The target is a bacterial ribbon-helix-helix CopG domain-containing protein.

Target sequence: MSEIVSLELPGESLRSAQEVASRTHRRVEDVLVEWIDKAAAEVPVESLSDESILSLCDMQMTDADQETLSRLLSRNRENRLSELERRQLGDLMTVYRRGLVRKAQAWKEAVARGLKASLS

Starting minibinder: IIIAIIIIIILIILRALEEIEERFRRRGASRRRRRRFLDFPPRIYRAVDGLLNALARYYRREHGSSGRSSRRRRPFFPSADRIA

All structures and binding changes described here were computed predictions, not measurements.

## Mutant 1: Ile10 and Ala80

With asparagine in place of Ile10 and leucine in place of Ala80, predicted binding came out far weaker than for the starting binder, the first incumbent. Ile10, in the first helix, had only grazed target Ala104, while Ala80, in the tail loop, had rested on target Val95. The mutant could not be placed reliably on the target, and neither edit could be blamed alone. Both were dropped.

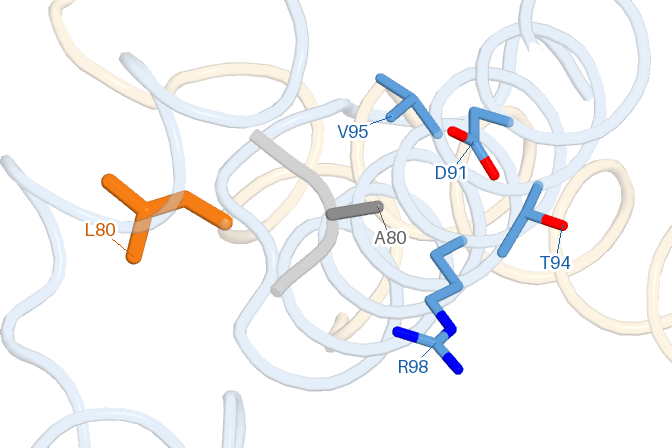
Leucine (orange) in place of Ala80 (gray), overlaid on the incumbent's pose, with target Asp91, Thr94, Val95 and Arg98 in blue. The close-ups each come from a single predicted structure, whose polar contacts are dashed; the description keeps to bonds found in a majority of the models.

## Mutant 2: Pro42

The mutant with methionine in place of Pro42 was expected to bind on par with the incumbent. In the second helix, proline had touched target Leu73 and Met93, and the longer methionine also reached Leu69 and Tyr96. Binder Phe37 and Tyr45 lost their packing against target Met93, however, so the edit may simply have traded contacts. It was not kept.

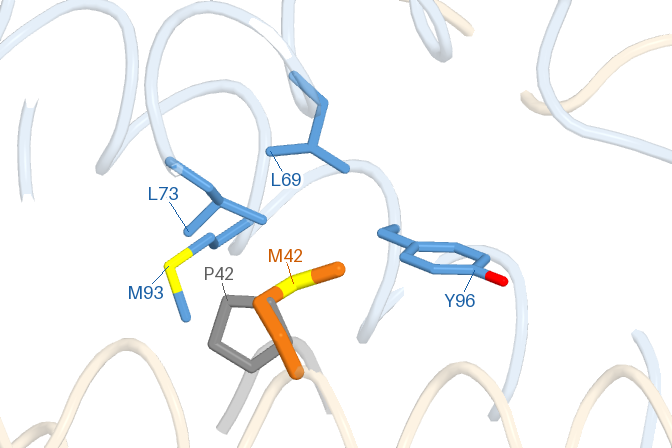
Methionine in place of Pro42, with target Leu69, Leu73, Met93 and Tyr96.

## Mutant 3: Leu52 and Leu55

Introducing aspartate in place of Leu52 and tryptophan in place of Leu55 gave far looser predicted binding. Both leucines had lain against target Trp107, and Leu52 also against Lys103. No dependable complex emerged for the mutant. Burying a charge, crowding the patch with a large ring, or both could have been responsible. The leucines stayed.

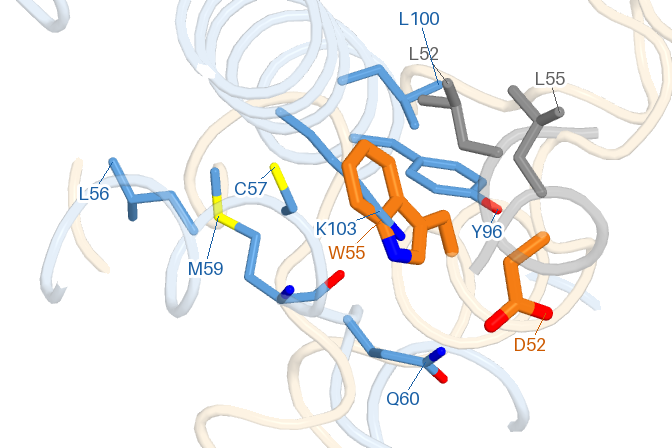
Aspartate in place of Leu52 and tryptophan in place of Leu55, overlaid on the incumbent's pose, with target residues including Met59, Tyr96, Leu100 and Lys103.

## Mutant 4: Tyr45

The predicted consequence of tryptophan in place of Tyr45 was greatly weakened binding. Tyrosine had sat among target Met93, Tyr96, Arg97 and Leu100, whereas the mutant had no trustworthy binding position. Although both residues are aromatic, this central site probably lacked room for a second ring. Tyr45 was retained.

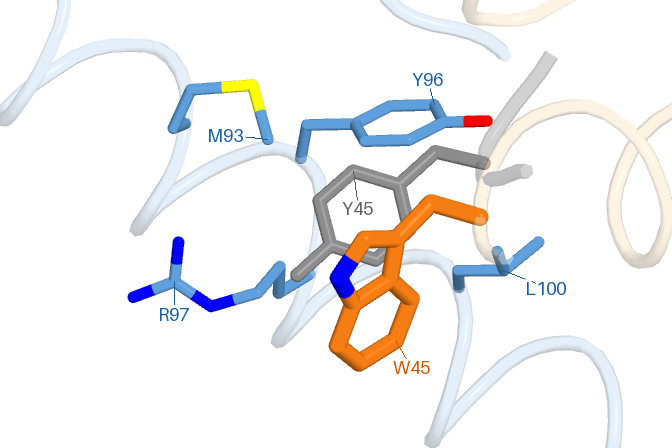
Tryptophan in place of Tyr45, with target Met93, Tyr96, Arg97 and Leu100.

## Mutant 5: Arg82

With alanine in place of Arg82, modelled binding came out about equal to the incumbent's. This tail arginine had no consistent partner, and alanine only brushed target Lys38. Removing a charge that did little at the interface apparently cost little, and the incumbent stood.

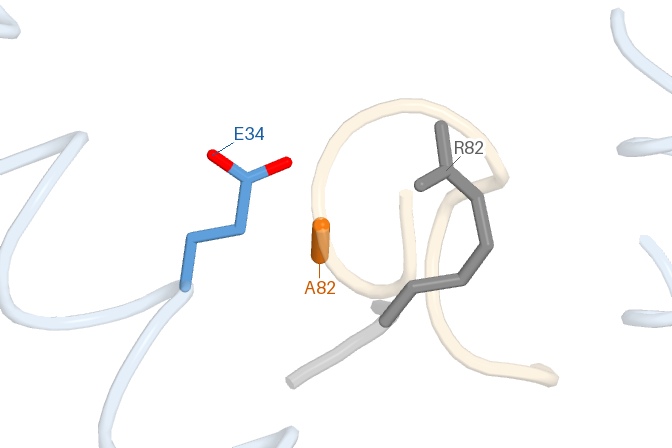
Alanine in place of Arg82 near target Glu34, with the incumbent overlaid on the mutant's pose.

## Mutant 6: Pro42 and His63

The mutant with methionine in place of Pro42 and asparagine in place of His63 was predicted to match the incumbent. Methionine again added target Leu69 and Tyr96, while binder Phe37 and Pro41 let go of target Met93. Asparagine lost the histidine's marginal contact with target Leu119. Neither edit was carried forward.

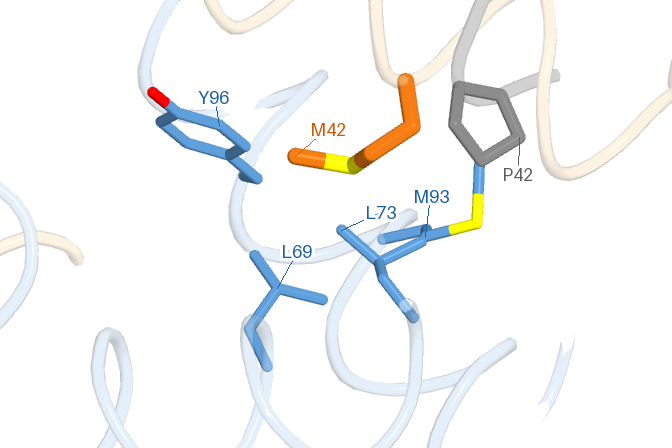
Methionine in place of Pro42, beside target Leu69, Leu73, Met93 and Tyr96.

## Mutant 7: Ile3

Introducing valine in place of Ile3 left predicted binding steady. Isoleucine had skimmed target Val111, and valine, one carbon smaller, settled against target Leu119. One peripheral hydrophobic contact seemed about as useful as the other, and Ile3 remained.

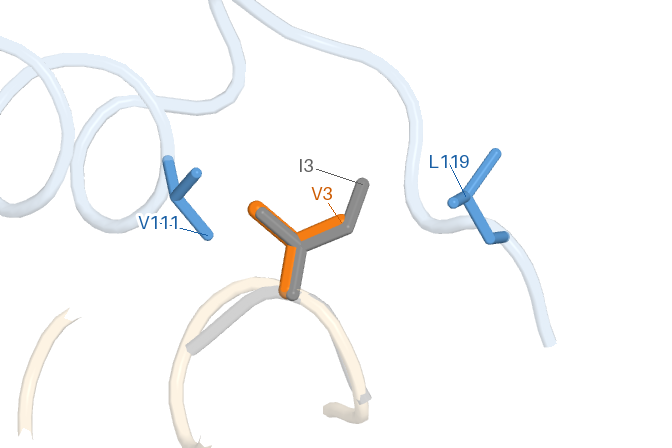
Valine in place of Ile3 near target Val111 and Leu119, with the incumbent overlaid on the mutant's pose.

## Mutant 8: Pro75

The computed consequence of glutamate in place of Pro75 was preserved binding. Both residues lay against target Ser55 and Met59 and made a backbone hydrogen bond with Gln60. Glutamate added a hydrogen bond to target Ser55, but such bonds compete with water and may yield little. The edit was set aside.

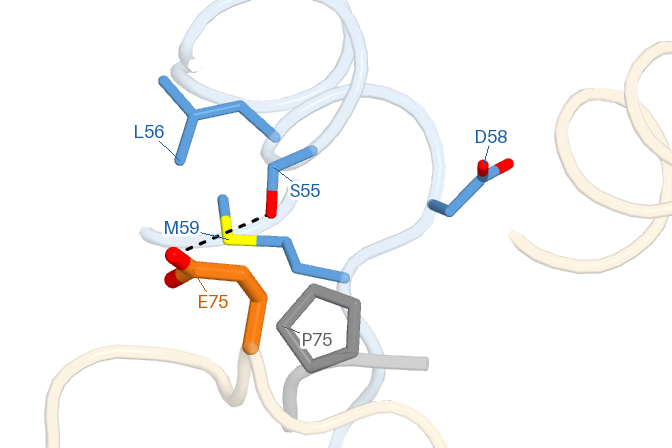
Glutamate in place of Pro75, with target Ser55, Leu56, Asp58 and Met59.

## Mutant 9: Phe76

With arginine in place of Phe76, predicted binding came out level with the incumbent's. The ring had leaned on target Thr62, while arginine found no lasting partner. That suggested the ring's contact was dispensable, but with nothing gained the incumbent was unchanged.

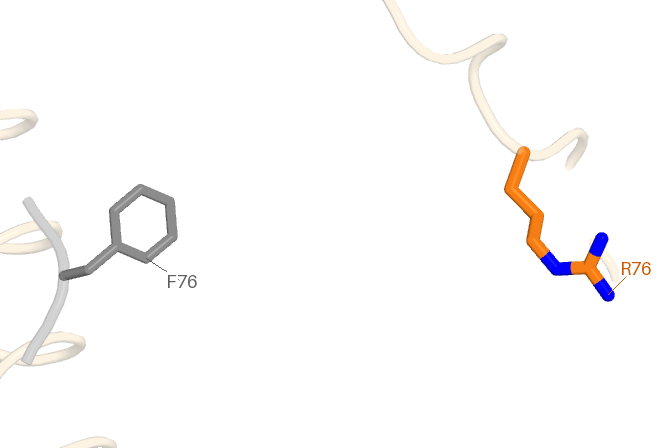
Arginine in place of Phe76, with the incumbent overlaid on the mutant's pose and no target residue near enough to draw.

## Mutant 10: Pro42 and Ala80

The mutant with methionine in place of Pro42 and leucine in place of Ala80 was expected to bind much like the incumbent. Methionine made its wider contacts again, and leucine extended beyond target Val95 to Asp91 and Thr94. Losses elsewhere included binder Arg46's hydrogen bond to target Gln66. The pair was not kept, though tolerance of Leu80 here made Asn10 the likelier problem in the first mutant.

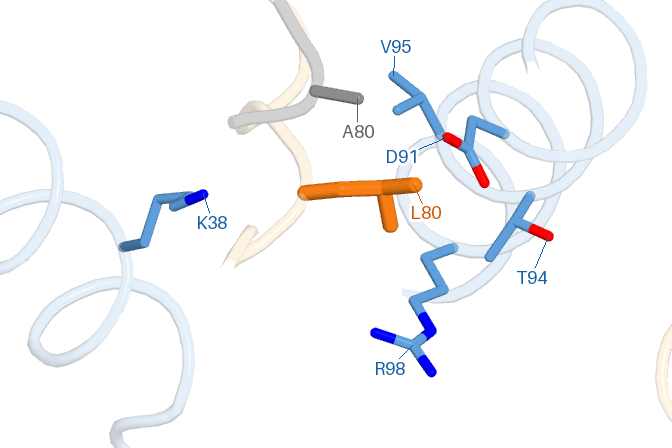
Leucine in place of Ala80, with target residues including Asp91, Thr94 and Val95.

## Mutant 11: Pro41 and Glu62

Introducing glutamine in place of Pro41 and arginine in place of Glu62 gave tighter predicted binding. Glutamine kept proline's contact with target Met93, and arginine just reached target Ser120, where glutamate had lacked a partner. Binder Pro42 gained target Leu69, and binder Arg60 formed a salt bridge with target Asp58. Proline cannot donate a backbone hydrogen bond, so replacing it may have steadied the second helix, but neither edit was tested alone. This mutant became the incumbent.

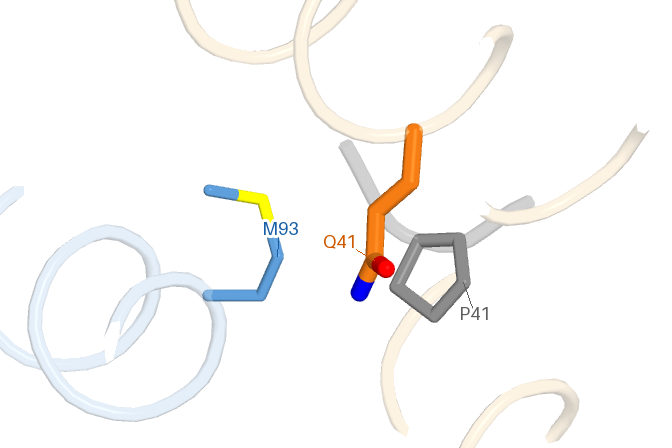
Glutamine in place of Pro41, with target Met93.

## Mutant 12: Ile3 and Phe77

The predicted consequence of glycine in place of Ile3 and methionine in place of Phe77 was weakened binding. Glycine gave up most of the contact Ile3 now had with target Val111 and Leu119. Phe77 had nestled among target Met59, Gln60, Met61, Tyr96, Gly99 and Leu100, and methionine held none of these consistently. Losing that aromatic anchor was a plausible cause, though glycine could also have loosened the first helix. Both edits were discarded.

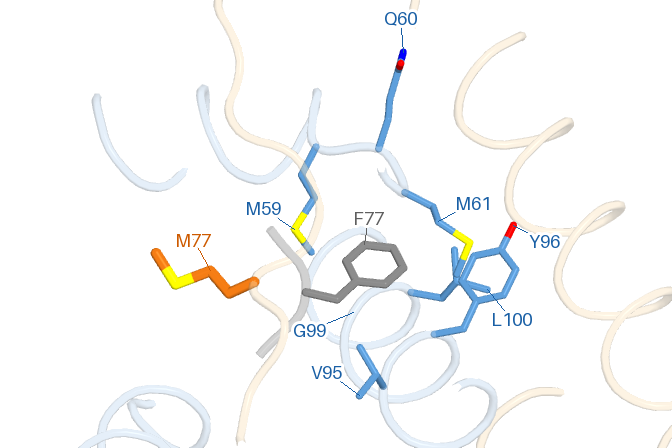
Methionine in place of Phe77, with target residues including Met59, Gln60, Met61, Tyr96 and Leu100.

## Mutant 13: Glu21

With histidine in place of Glu21, computed binding came out weaker than the incumbent's. Glutamate had made a salt bridge with target Arg97 and a hydrogen bond to Thr94. Histidine, usually uncharged, kept neither, suggesting that this site favored a negative charge. Glu21 stayed.

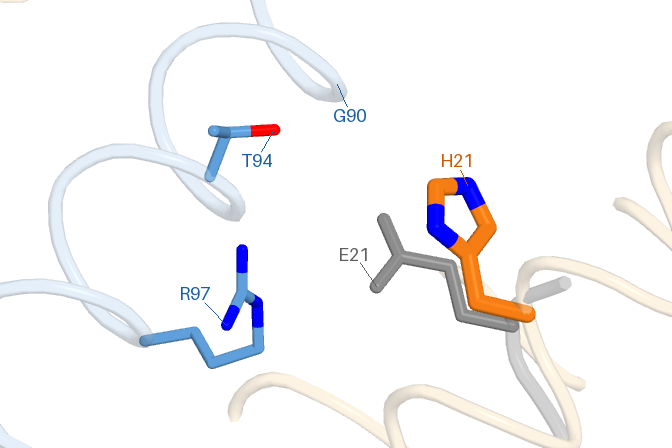
Histidine in place of Glu21, with target Gly90, Thr94 and Arg97.

## Mutant 14: Tyr59

The mutant with alanine in place of Tyr59 was expected to bind more weakly than the incumbent. Tyrosine had spanned target Trp107, Lys116 and Leu119, while alanine reached only Trp107. A methyl group was presumably too small to cover the target's terminal loop, and the edit was rejected.

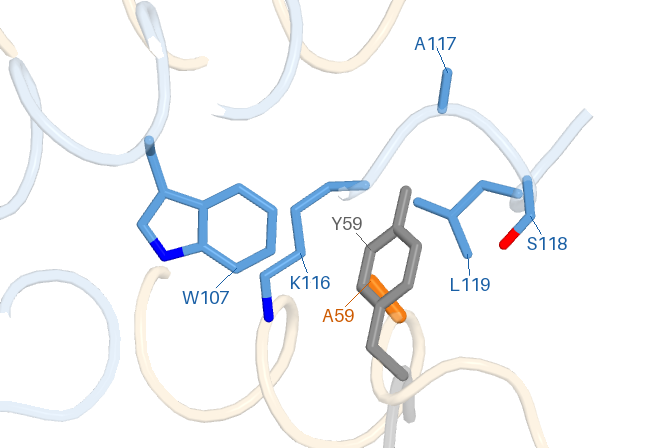
Alanine in place of Tyr59, with target residues including Trp107, Lys116 and Leu119.

## Mutant 15: Pro78

Introducing leucine in place of Pro78 gave looser modelled binding. Proline had lightly touched target Ala41 and Val95, whereas leucine met Asp37 and Lys38. Nearby, binder Phe76 gained contacts, but Pro75 came away from target Ser55 and Met59. Proline's rigidity may have held this loop in a useful shape, and it was retained.

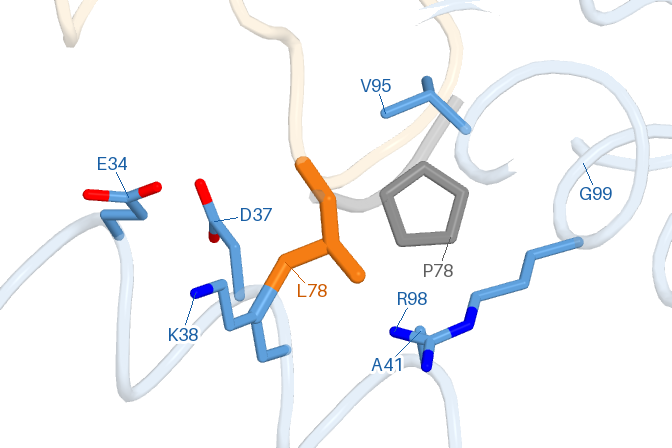
Leucine in place of Pro78, with target residues including Asp37, Lys38, Ala41 and Val95.

## Mutant 16: Ile8

The predicted consequence of aspartate in place of Ile8 was strengthened binding. Isoleucine had made no regular contact, while aspartate formed a salt bridge with target Lys108. Turning an idle hydrophobic residue into a complementary charge probably explained the gain, even though binder Arg60 lost its bridge to target Asp58. This mutant became the incumbent.

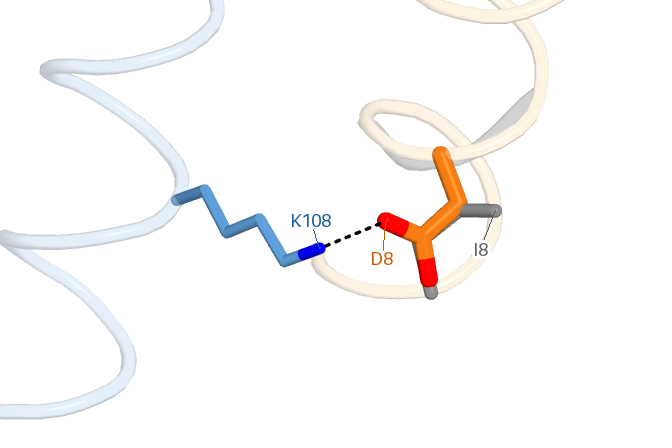
Aspartate in place of Ile8, with target Lys108.

## Mutant 17: Tyr59

With histidine in place of Tyr59, predicted binding came out weaker than the incumbent's. Tyrosine had lain against target Lys116 and Leu119 and hydrogen-bonded to the backbone of Leu115. Histidine kept target Lys116 and bonded to the Ala117 backbone instead, but like alanine it lost Leu119. Both results pointed to a need for tyrosine's size and reach, and Tyr59 stayed.

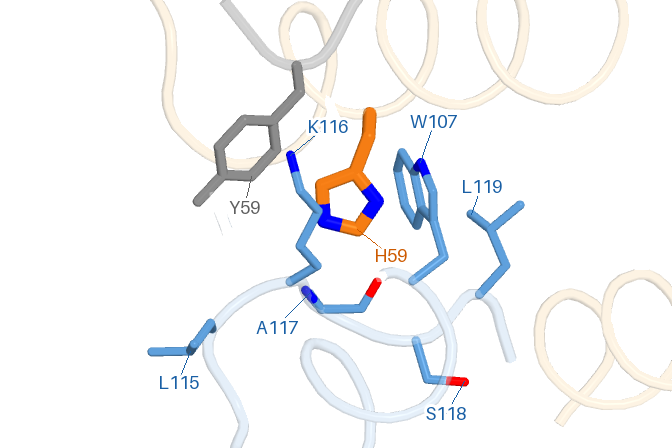
Histidine in place of Tyr59, with target residues including Leu115, Lys116, Ala117 and Leu119.

## Mutant 18: Pro42 and Ala80

Built on the newer incumbent, the mutant with methionine in place of Pro42 and leucine in place of Ala80 was expected to bind on par with it. Methionine added target Tyr96, and leucine met Asp91, Thr94 and Val95. Meanwhile binder Glu21 lost its salt bridge to target Arg97, and binder Tyr45 left target Met93. Gains and losses again seemed to cancel, and the pair was not adopted.

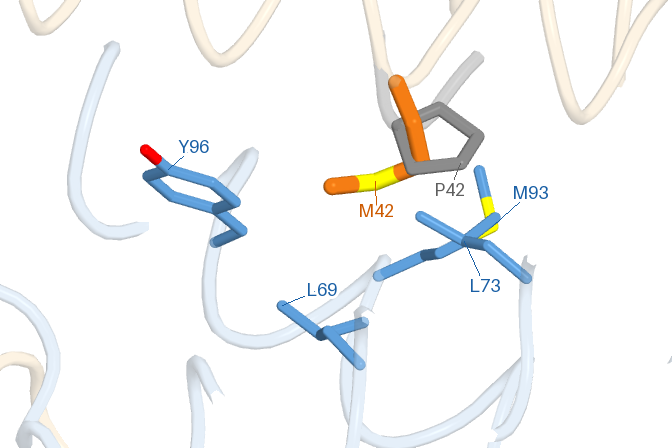
Methionine in place of Pro42, near target Leu69, Leu73, Met93 and Tyr96.

## Mutant 19: Ile1

Introducing serine in place of Ile1 gave tighter predicted binding. Isoleucine had no stable partner and serine only grazed target Val111, so direct contacts did not explain the gain. Elsewhere, binder Arg46 regained target Tyr96, and binder Tyr59 hydrogen-bonded to the backbone of target Ala117. A small polar residue may have suited the chain end better. The edit was kept.

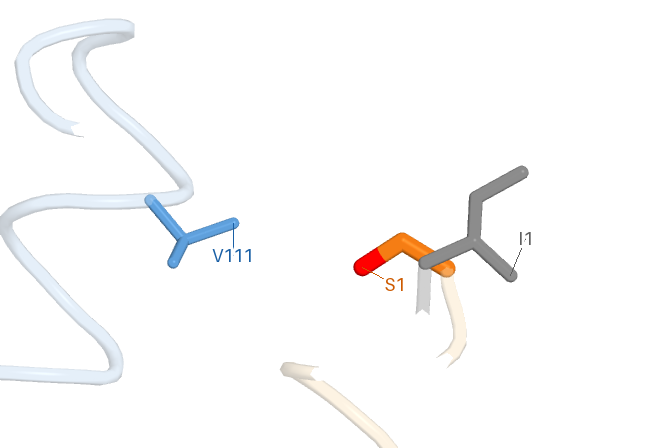
Serine in place of Ile1, with target Val111.

## The design and its interface

The best design carried serine in place of Ile1, aspartate in place of Ile8, glutamine in place of Pro41 and arginine in place of Glu62. It was predicted to bind far better than the start, with a confidently modelled interface.

Final sequence: SIIAIIIDIILIILRALEEIEERFRRRGASRRRRRRFLDFQPRIYRAVDGLLNALARYYRRRHGSSGRSSRRRRPFFPSADRIA

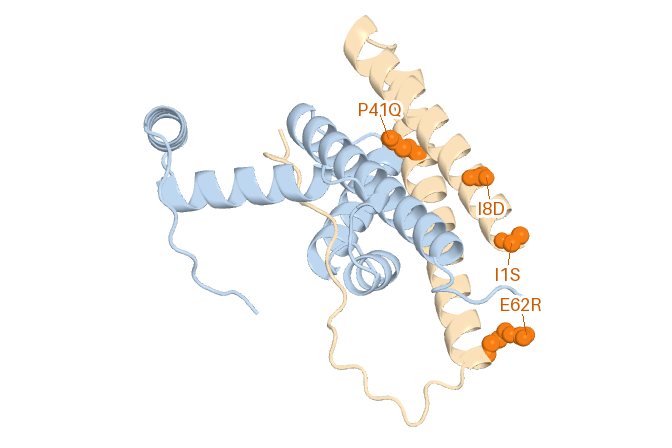
The final complex, with the target pale blue, the binder pale orange and side chains that differ from the start as orange spheres.

The predictions favored a hydrophobic face against the target helix running through Met93 to Trp107. Binder Ile7, Leu11, Leu14, Val48, Leu52 and Leu55 supplied aliphatic packing, alongside a central Tyr45 that did not tolerate tryptophan. Tyrosine outdid smaller residues at binder position 59. In the tail, Phe77 appeared to serve as an aromatic anchor, with a rigid Pro78 beside it.

Around that core, the predictions favored acidic side chains facing the target's basic ones: binder Glu21 at target Arg97, and binder Asp8 at target Lys108. Binder Glu18, Arg46, Asp49 and Asn53 made further polar contacts but were never varied. Serine was preferred at the binder's first position, and Gln41 and Arg62 were supported only as a pair.

The changes to avoid, on these predictions, were enlarging Tyr45, shrinking Tyr59, removing Glu21's charge and putting leucine at position 78. Paired edits also cautioned against disturbing Ile10, Leu52, Leu55 or Phe77. Larger hydrophobic residues at binder positions 42 and 80 touched more of the target without improving predicted binding.